User: How does this antibody Fv sit on its target, a DUF2623 family protein from Burkholderiaceae?

Target: MTQRTNMATTLFEVGFQAGLDADEAPDAFDMSRYKQHYVLGFVVGRSIVESGQRASRMAGAAMAGELGARYSLPLDLLLVELEFSLEQKEKVRSSYEKITEGAKNG

Starting design: VH: EVQLQQSGGELAKPGASVKMSCKSSGYAFTDFLSHWAKQAAGAGLEWIGYIYPMDGNTAYNAAFKGKATLAADKSSSTAYMAAAALTSEDSAVYYCARITPFTPSYWGQGTTLTVSS VL: DVLMTQAPLTLPVSLGDQASISCRSSQALSYGQYGSFVEWYLQKPGQSPALLIYKASNRASGVPDRFSGSGSGTDFTLKISRVEAEDLGVYYCFQNLVTPFTFGGGTKLEIK

Folding the sequences together gives this model.
Amino acid sequence: MTQRTNMATTLFEVGFQAGLDADEAPDAFDMSRYKQHYVLGFVVGRSIVESGQRASRMAGAAMAGELGARYSLPLDLLLVELEFSLEQKEKVRSSYEKITEGAKNG
Amino acid sequence: EVQLQQSGGELAKPGASVKMSCKSSGYAFTDFLSHWAKQAAGAGLEWIGYIYPMDGNTAYNAAFKGKATLAADKSSSTAYMAAAALTSEDSAVYYCARITPFTPSYWGQGTTLTVSS
Amino acid sequence: DVLMTQAPLTLPVSLGDQASISCRSSQALSYGQYGSFVEWYLQKPGQSPALLIYKASNRASGVPDRFSGSGSGTDFTLKISRVEAEDLGVYYCFQNLVTPFTFGGGTKLEIK
């Protein structure tokens, strides 16, 4: 059971609904106007949609890592919020690091 | 305490437009989605859509696209629903609500719209 | 759109009876730690819908413990252990996962 403050829970909820509803993930500039817990909720909602669409929880984990990195979410915060197996968490981390290391090399 | 206070009942003629309001108190209006629902006399409930007051983003039930328009005024903590080109089929009680997936939802008292010639 | 199918449409009872209302969704509404995205409402004549249950099984504040919600996936149930007069009205299930959000058709709980 994830523990959060009332404000963090509220922002997460709205972000979560937005993530479920979005046709596409917005770019990092558009997302930068939102507070961290909204962005976290959005990424979780997108992960759920991706998992369902691909019938693969690993695909959802990959998307969570990719978007988390693009939106500059702290990796530790992302991993605490996601109730994933060790294999899924490793997929989140590797997908996240692929994006952050790509930015360094580019 | 969370409260949603809706505007008073409306009488309208076919073809007219109406705008009803939902004033919120007891919570941070801009942090929550504002939802709307319709219930015609003797009928069930039908979700219309939501607006996020912080950014103005909306989602609509396709059945209400072109009929309903949602808006929010952050300074007065008030959500609005407008309906145009009214017909007798638009006669209903309209509710605003704060619906959340993880915590209890709250509803306004309803605004009755009657469309008659 | 997610179809929410309630049964029965009308449920006649005697006071003190147990009542059971079912709701079936056309797609899954449960997602692991995030729970089940189903709410139950009671609407009495002339009143707005009153929340009874959220997240399929959590009673809202002030709701008596004779009300209980259960289920997961696509099958959800509301039970009333001992029906009282103030429990009469129309019960709706509601899913708040997939837009457009959708209500069941309602179950009228009434005295035999």
């Amino acid at each position: 059971m994830t523990q959060r403050t009332n404000m963090a829970t509220t922002l997460f909820e709205v972000g979560f609904q937005a993530g479920l509803d979005a046709d596409e993930a917005p770019d990092a500039f558009d997302m930068s106007r939102y507070k961290q817990h909204y962005v976290l909720g959005f990424v979780v909602g997108r992960s759920i949609v991706e998992s369902g669409q691909r019938a693969s929880r690993m695909a959802g984990a990959a998307m969570a890592g990719e978007l988390g990195a693009r939106y500059s979410l702290p990796l530790d915060l992302l991993l605490v919020e996601l109730e994933f197996s060790l294999e899924q968490k490793e997929k989140v981390r590797s997908s996240y690091e692929k994006i952050t290391e790509g930015a360094k090399n580019g | 305490e969370v409260q949603l206070q809706q505007s008073g009942g409306e009488l309208a003629k076919p073809g007219a437009s109406v705008k009803m309001s939902c004033k919120s108190s007891g919570y941070a209006f801009t942090d929550f989605l504002s939802h709307w629902a319709k219930q015609a006399a003797g009928a069930g409930l039908e979700w219309i859509g939501y607006i996020y007051p912080m950014d103005g983003n909306t989602a609509y039930n396709a059945a209400f696209k072109g009929k309903a328009t949602l808006a929010a005024d952050k300074s007065s903590s008030t959500a609005y629903m407008a309906a145009a080109a009214l017909t007798s089929e638009d006669s209903a009680v309209y509710y605003c609500a704060r619906i959340t997936p993880f915590t209890p939802s709250y509803w306004g008292q309803g605004t009755t719209l009657t469309v008659s010639s | 759109d997610v179809l929410m199918t309630q049964a029965p449409l009308t449920l006649p009872v005697s006071l003190g009876d147990q009542a059971s209302i079912s709701c079936r969704s056309s797609q899954a509404l449960s997602y692991g730690q995030y729970g089940s995205f189903v709410e139950w409402y009671l609407q009495k004549p002339g009143q707005s819908p009153a929340l009874l249950i959220y997240k399929a099984s959590n009673r809202a504040s002030g709701v008596p413990d004779r009300f209980s919600g259960s289920g997961s996936g696509t099958d959800f149930t509301l039970k009333i252990s001992r029906v009282e007069a103030e429990d009469l009205g129309v019960y709706y299930c509601f899913q708040n996962l997939v837009t457009p959000f959708t209500f069941g058709g309602g179950t009228k709980l009434e005295i035999k």

Reply: Both chains meet the target helix bearing Thr10, Glu13, Gln17 and Asp21. CDR-H2 also reaches Tyr34 and Tyr38, while CDR-L1 reaches Val44, Ile48, Glu81 and Glu83. Binder residues carry H: or L:, target residues have no prefix, and numbering is sequential along each chain. All structures and binding outcomes here are computed, not measured. Each step is compared with the parent, the best design so far.

User: H:Phe32 rests against Thr10. Would H:Phe32Tyr be an upgrade?

Reply: No, it is predicted to be a wash, so the parent stays. Tyrosine keeps the contact and adds a hydrogen bond to Thr10, which may only repay the cost of taking its hydroxyl out of water.

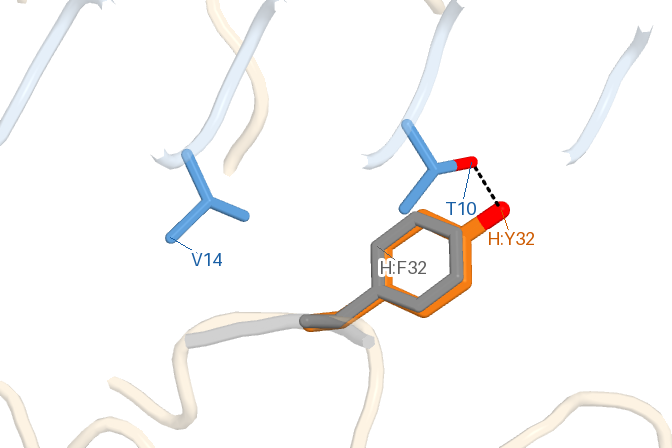
H:Phe32Tyr near Thr10 and Val14, with the old side chain gray, the new one orange and target residues blue. Only one of the repeated predictions is pictured each time, with dashes for its possible hydrogen bonds; the discussion ignores those that don't recur across predictions.

User: H:Tyr52 lies against Val14 and Tyr38, and L:Tyr31 against Ile48. With H:Tyr52His + L:Tyr31Phe, should we expect improvement?

Reply: No, expect a steep decline. The complex cannot be modelled with confidence. A smaller, more polar histidine may suit the Val14 patch poorly, but either substitution could be responsible.

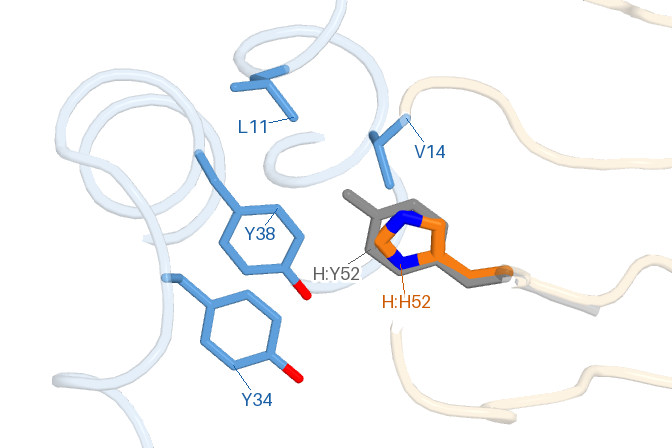
H:Tyr52His with Leu11, Val14, Tyr34 and Tyr38.

User: H:Pro101 touches Glu13, and H:Phe102 covers Phe12, Glu13 and Phe16. How does H:Pro101Ala + H:Phe102Leu change affinity?

Reply: It is predicted to lower it. Alanine only grazes Glu13. Leucine keeps Phe12 and Glu13 and gains a backbone hydrogen bond to the latter, but misses Phe16. Together, the smaller side chains probably cover too little of the helix.

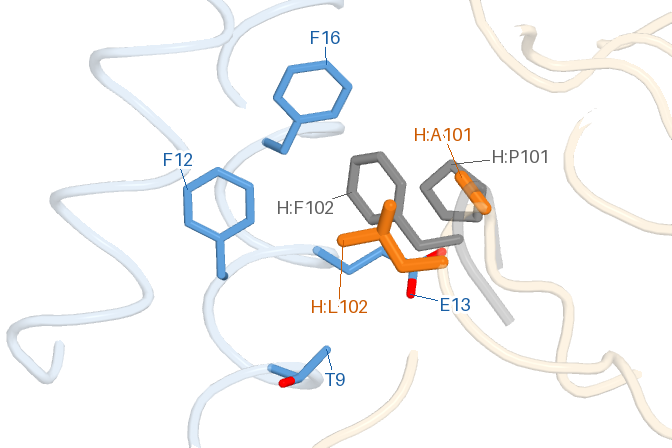
H:Pro101Ala + H:Phe102Leu with Thr9, Phe12, Glu13 and Phe16.

User: H:Asp31 brushes Thr10 and Val14, and L:Asn96 brushes Gln17. Does H:Asp31Tyr + L:Asn96Val cost us anything?

Reply: Yes, predicted binding falls. No reliable arrangement of the complex emerges, so contacts cannot explain the loss.

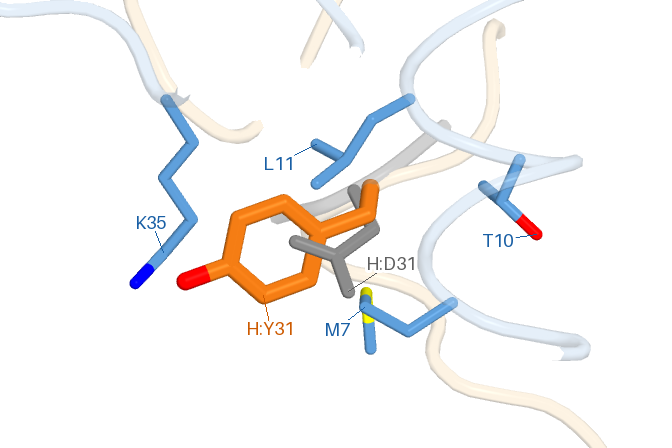
H:Asp31Tyr with Met7, Thr10, Leu11 and Lys35.

User: L:Tyr31 leans on Ile48. Is it correct that L:Tyr31Pro outperforms the parent?

Reply: Correct, it does in the predictions, and it becomes the parent. Proline still meets Ile48. L:Gln33 moves its hydrogen bond from the backbone of Glu81 to that of Glu83, while H:Thr103 and the H:Phe102 backbone gain hydrogen bonds to Glu13. Proline restricts backbone motion, so it may shape CDR-L1 in a way that seats both chains better.

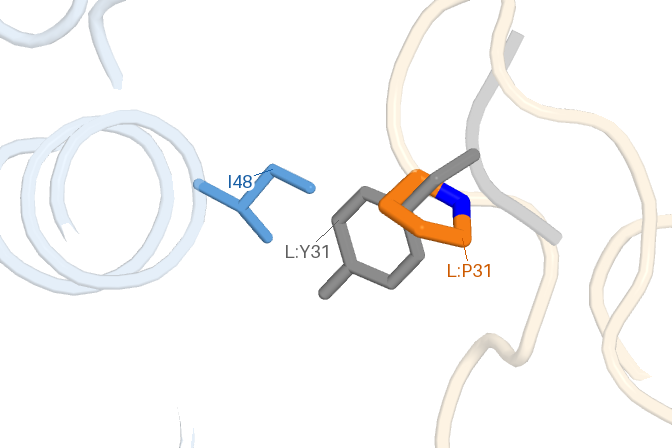
L:Tyr31Pro beside Ile48.

User: H:Met54 contacts Tyr34, and L:Gln33 lies along Glu83, bonding to its backbone. Would H:Met54Ile + L:Gln33Tyr be an upgrade?

Reply: No, a large predicted downgrade. Isoleucine finds no lasting contact, and tyrosine touches Glu83 and Phe84 without the hydrogen bond. The new CDR-H3 bonds to Glu13 vanish too. Both edges of the interface seem to loosen, though the two effects cannot be separated.

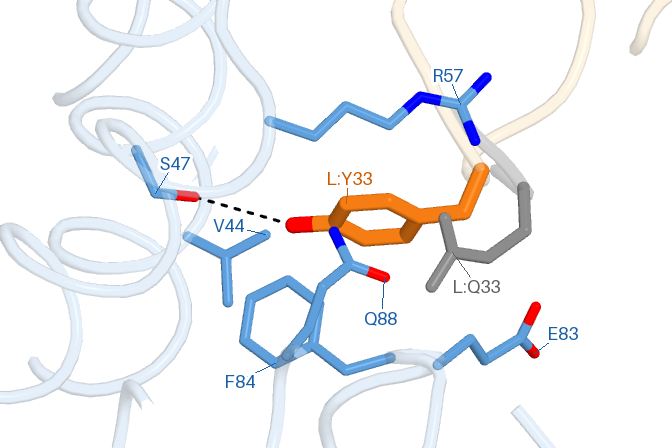
L:Gln33Tyr with Val44, Ser47, Arg57, Glu83, Phe84 and Gln88.

User: H:Phe102 spans Phe12, Glu13 and Phe16, and L:Leu97 meets Leu20. Should we expect improvement from H:Phe102Asp + L:Leu97Ile?

Reply: No, expect a sharp decline. Isoleucine keeps Leu20 and adds Phe16, but aspartate loses both aromatic partners and sits close to Glu13. Repulsion between these acids is a plausible cause, although the substitutions come as a pair.

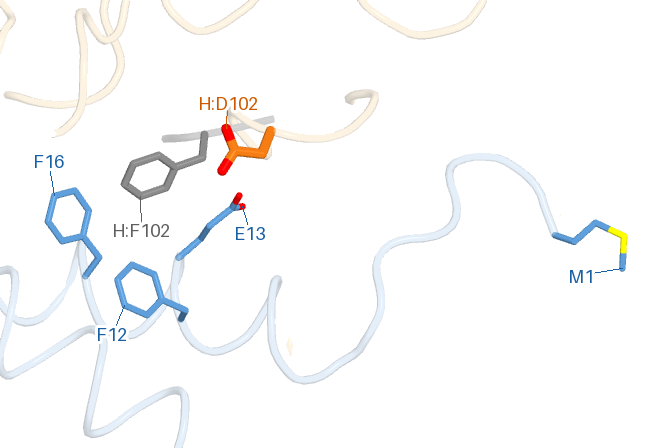
H:Phe102Asp with Met1, Phe12, Glu13 and Phe16.

User: L:Asn96 has only a glancing contact with Gln17. How does L:Asn96Glu change affinity?

Reply: It is predicted to lower it greatly. Glutamate also just skims Gln17, while H:Asp31 loses Thr10 and H:Pro101 loses Phe16. Local contacts explain little, but both variants replacing this asparagine fare worse, so it may support the loops.

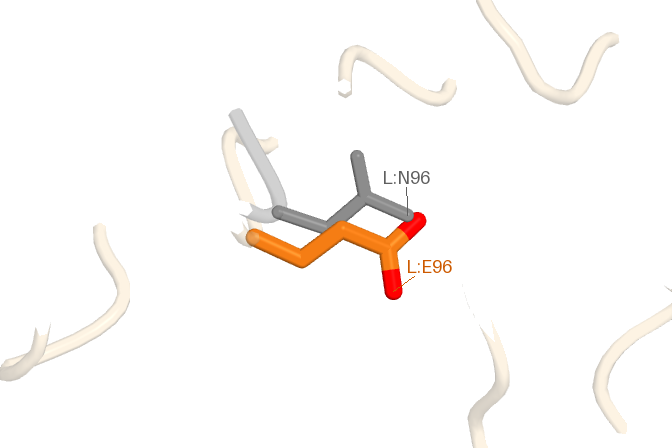
L:Asn96Glu, with no target residue near enough to draw.

User: Back at H:Phe102, on Phe12, Glu13 and Phe16, does H:Phe102Val cost us anything?

Reply: Yes, modelled binding drops. Valine reaches only Thr9, and other heavy-chain contacts with Thr10, Glu13 and Gln17 disappear. This lone substitution suggests that the large ring helps position the binder, consistent with the leucine and aspartate variants.

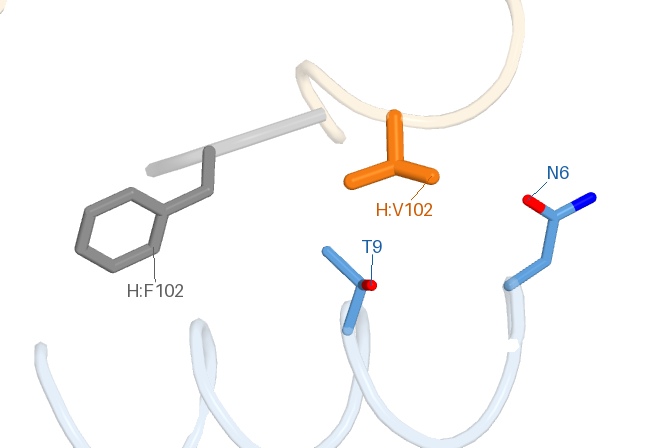
H:Phe102Val near Asn6 and Thr9, with the old binder laid onto the new pose.

User: H:Thr100 sits against Glu13. Is it correct that H:Thr100Ser outperforms the parent?

Reply: Incorrect, it is predicted to underperform. Serine hydrogen bonds to Glu13, but the H:Phe102 backbone loses its own bond there, and H:Pro101 leaves Phe16. Threonine's extra methyl may brace the loop.

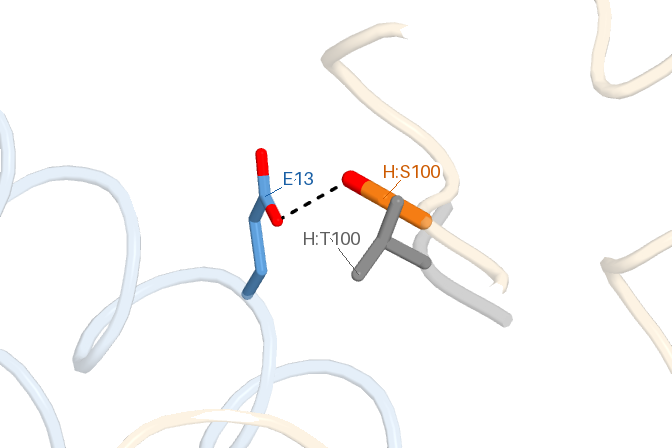
H:Thr100Ser beside Glu13.

User: H:Pro101 contacts Glu13 and Phe16 in the parent. Would H:Pro101Lys be an upgrade?

Reply: Yes, a predicted upgrade, and it is carried forward. Lysine keeps both contacts, reaches Gln17 with a hydrogen bond, and bonds to Glu13 through its backbone. Unlike proline it has a backbone NH to donate, and unlike alanine it has a long side chain to lay along the helix. That apparently outweighs some lost packing, including H:Phe102 against Phe16.

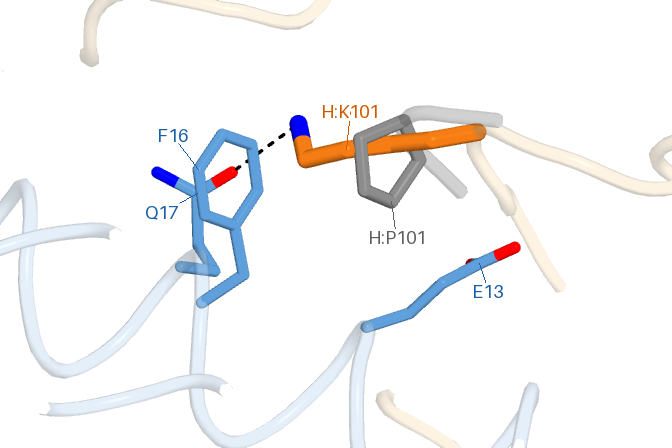
H:Pro101Lys with Glu13, Phe16 and Gln17.

User: H:Asp55 touches and hydrogen bonds to Tyr34. Should we expect improvement from H:Asp55Asn?

Reply: No, expect a decline. Asparagine hardly reaches Tyr34, H:Met54 loses it too, and H:Tyr52 leaves Tyr38. A carboxylate accepts hydrogen bonds more strongly than an amide, which may be what holds CDR-H2 here.

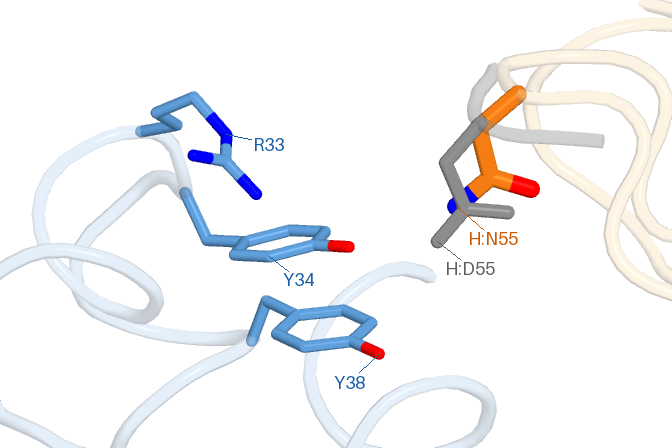
H:Asp55Asn with Arg33, Tyr34 and Tyr38.

User: At that same contact with Tyr34, how does H:Asp55Phe change affinity?

Reply: The predictions lower it. The ring lies against Arg33 and Tyr34 but cannot make the hydrogen bond, and H:Met54 again loses Tyr34. Added bulk seems no replacement for aspartate's polar anchor.

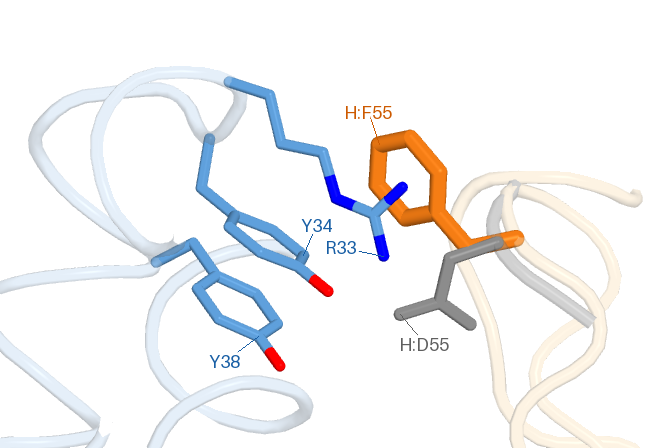
H:Asp55Phe with Arg33, Tyr34 and Tyr38.

User: L:Phe101 rests on Gln17. Does L:Phe101His cost us anything?

Reply: No, predicted binding holds about level, and the parent stays. Histidine makes only faint contact with Gln17, while L:Thr99 gains packing against Asp21. Close contact from this ring may be dispensable.

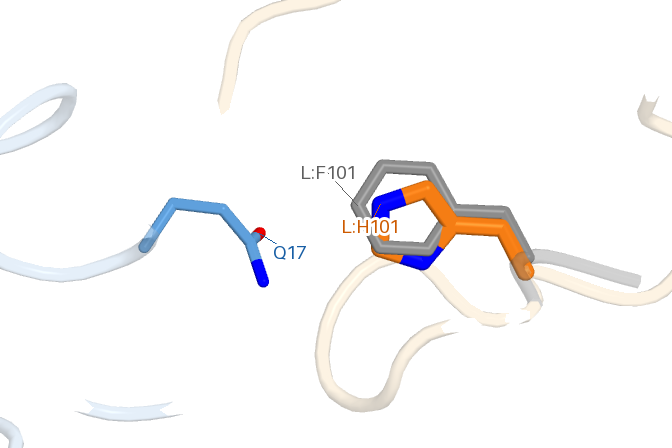
L:Phe101His beside Gln17.

User: H:Met54 touches Tyr34, and L:Gln33 now simply rests on Glu83. Is it correct that H:Met54Phe + L:Gln33Lys outperforms the parent?

Reply: Correct, it is predicted to, and both are kept. Phenylalanine packs against Tyr34. Lysine hydrogen bonds to the Glu81 backbone and, through its own backbone, to Glu83. Next door, L:Tyr34 gives up Ile48 but gains Phe12 and a hydrogen bond to Glu81. Aromatic pairing and a positive charge near two acids could each help, and neither is isolated.

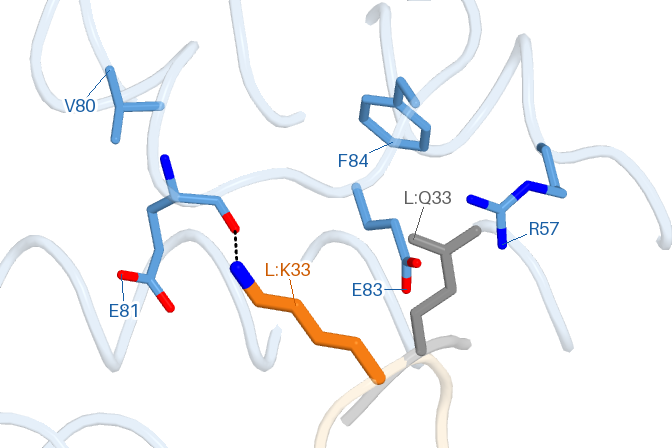
L:Gln33Lys with Arg57, Val80, Glu81, Glu83 and Phe84.

User: L:Thr99 touches and hydrogen bonds to Asp21. Would L:Thr99Arg be an upgrade?

Reply: No, a predicted downgrade. Arginine forms a salt bridge with Asp21, but H:Tyr50 loses its hydrogen bond there and its contact with Gln17. The long side chain probably crowds out a useful neighbor.

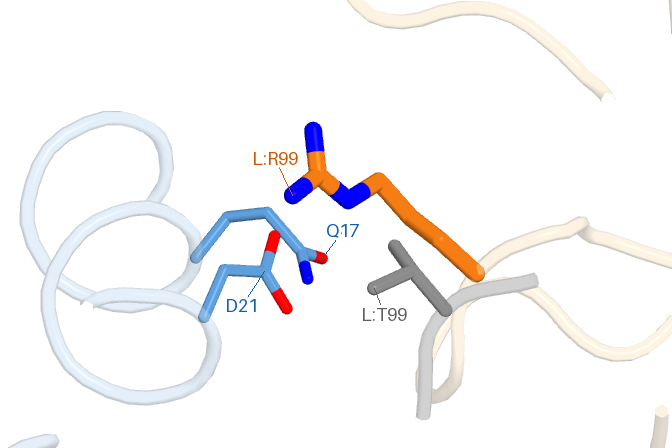
L:Thr99Arg with Gln17 and Asp21.

User: H:Tyr52 contacts Val14 and Tyr38, and H:Phe54 contacts Tyr34. Should we expect improvement from H:Tyr52Phe + H:Phe54Gly?

Reply: No, expect a decline. H:Phe52 keeps both partners, while glycine holds no stable contact. Losing the ring against Tyr34 is the likelier cause, though the missing hydroxyl could also matter.

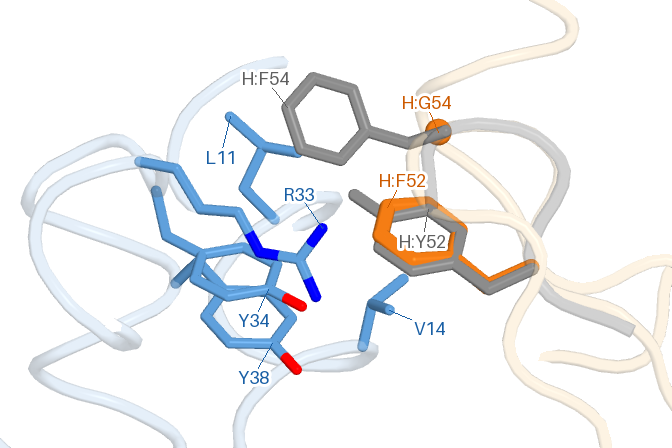
H:Tyr52Phe + H:Phe54Gly with Leu11, Val14, Arg33, Tyr34 and Tyr38.

User: Which design comes out best?

Reply: The one carrying H:Met54Phe + H:Pro101Lys + L:Tyr31Pro + L:Gln33Lys. It is predicted to bind far better than the start, with a confidently modelled interface.

Final design: VH: EVQLQQSGGELAKPGASVKMSCKSSGYAFTDFLSHWAKQAAGAGLEWIGYIYPFDGNTAYNAAFKGKATLAADKSSSTAYMAAAALTSEDSAVYYCARITKFTPSYWGQGTTLTVSS VL: DVLMTQAPLTLPVSLGDQASISCRSSQALSPGKYGSFVEWYLQKPGQSPALLIYKASNRASGVPDRFSGSGSGTDFTLKISRVEAEDLGVYYCFQNLVTPFTFGGGTKLEIK

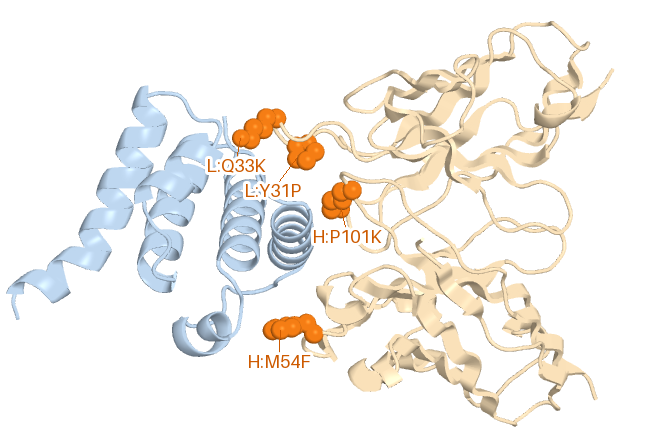
The final complex, with the target pale blue, the binder pale orange and side chains that differ from the start as orange spheres.

User: What does this target want from a binder?

Reply: On the central helix, the predictions favor H:Thr100 against Glu13, a long hydrogen-bonding H:Lys101 reaching Gln17, and a large aromatic H:Phe102 over Phe12. Asp21 is best served by compact L:Thr99 alongside H:Tyr50. Around Tyr34 and Tyr38, they favor the H:Asp55 carboxylate with aromatic rings at H:52 and H:54. In CDR-L1, they favor L:Pro31 against Ile48 and L:Lys33 by the Glu81 and Glu83 loop region, though the support for L:Lys33 and H:Phe54 is shared.

H:32 tolerates tyrosine and L:101 histidine. The predictions argue against acids at H:102 or L:96, shrinking the CDR-H3 side chains, and adding a hydrogen bond or salt bridge at the expense of a neighbor's contacts.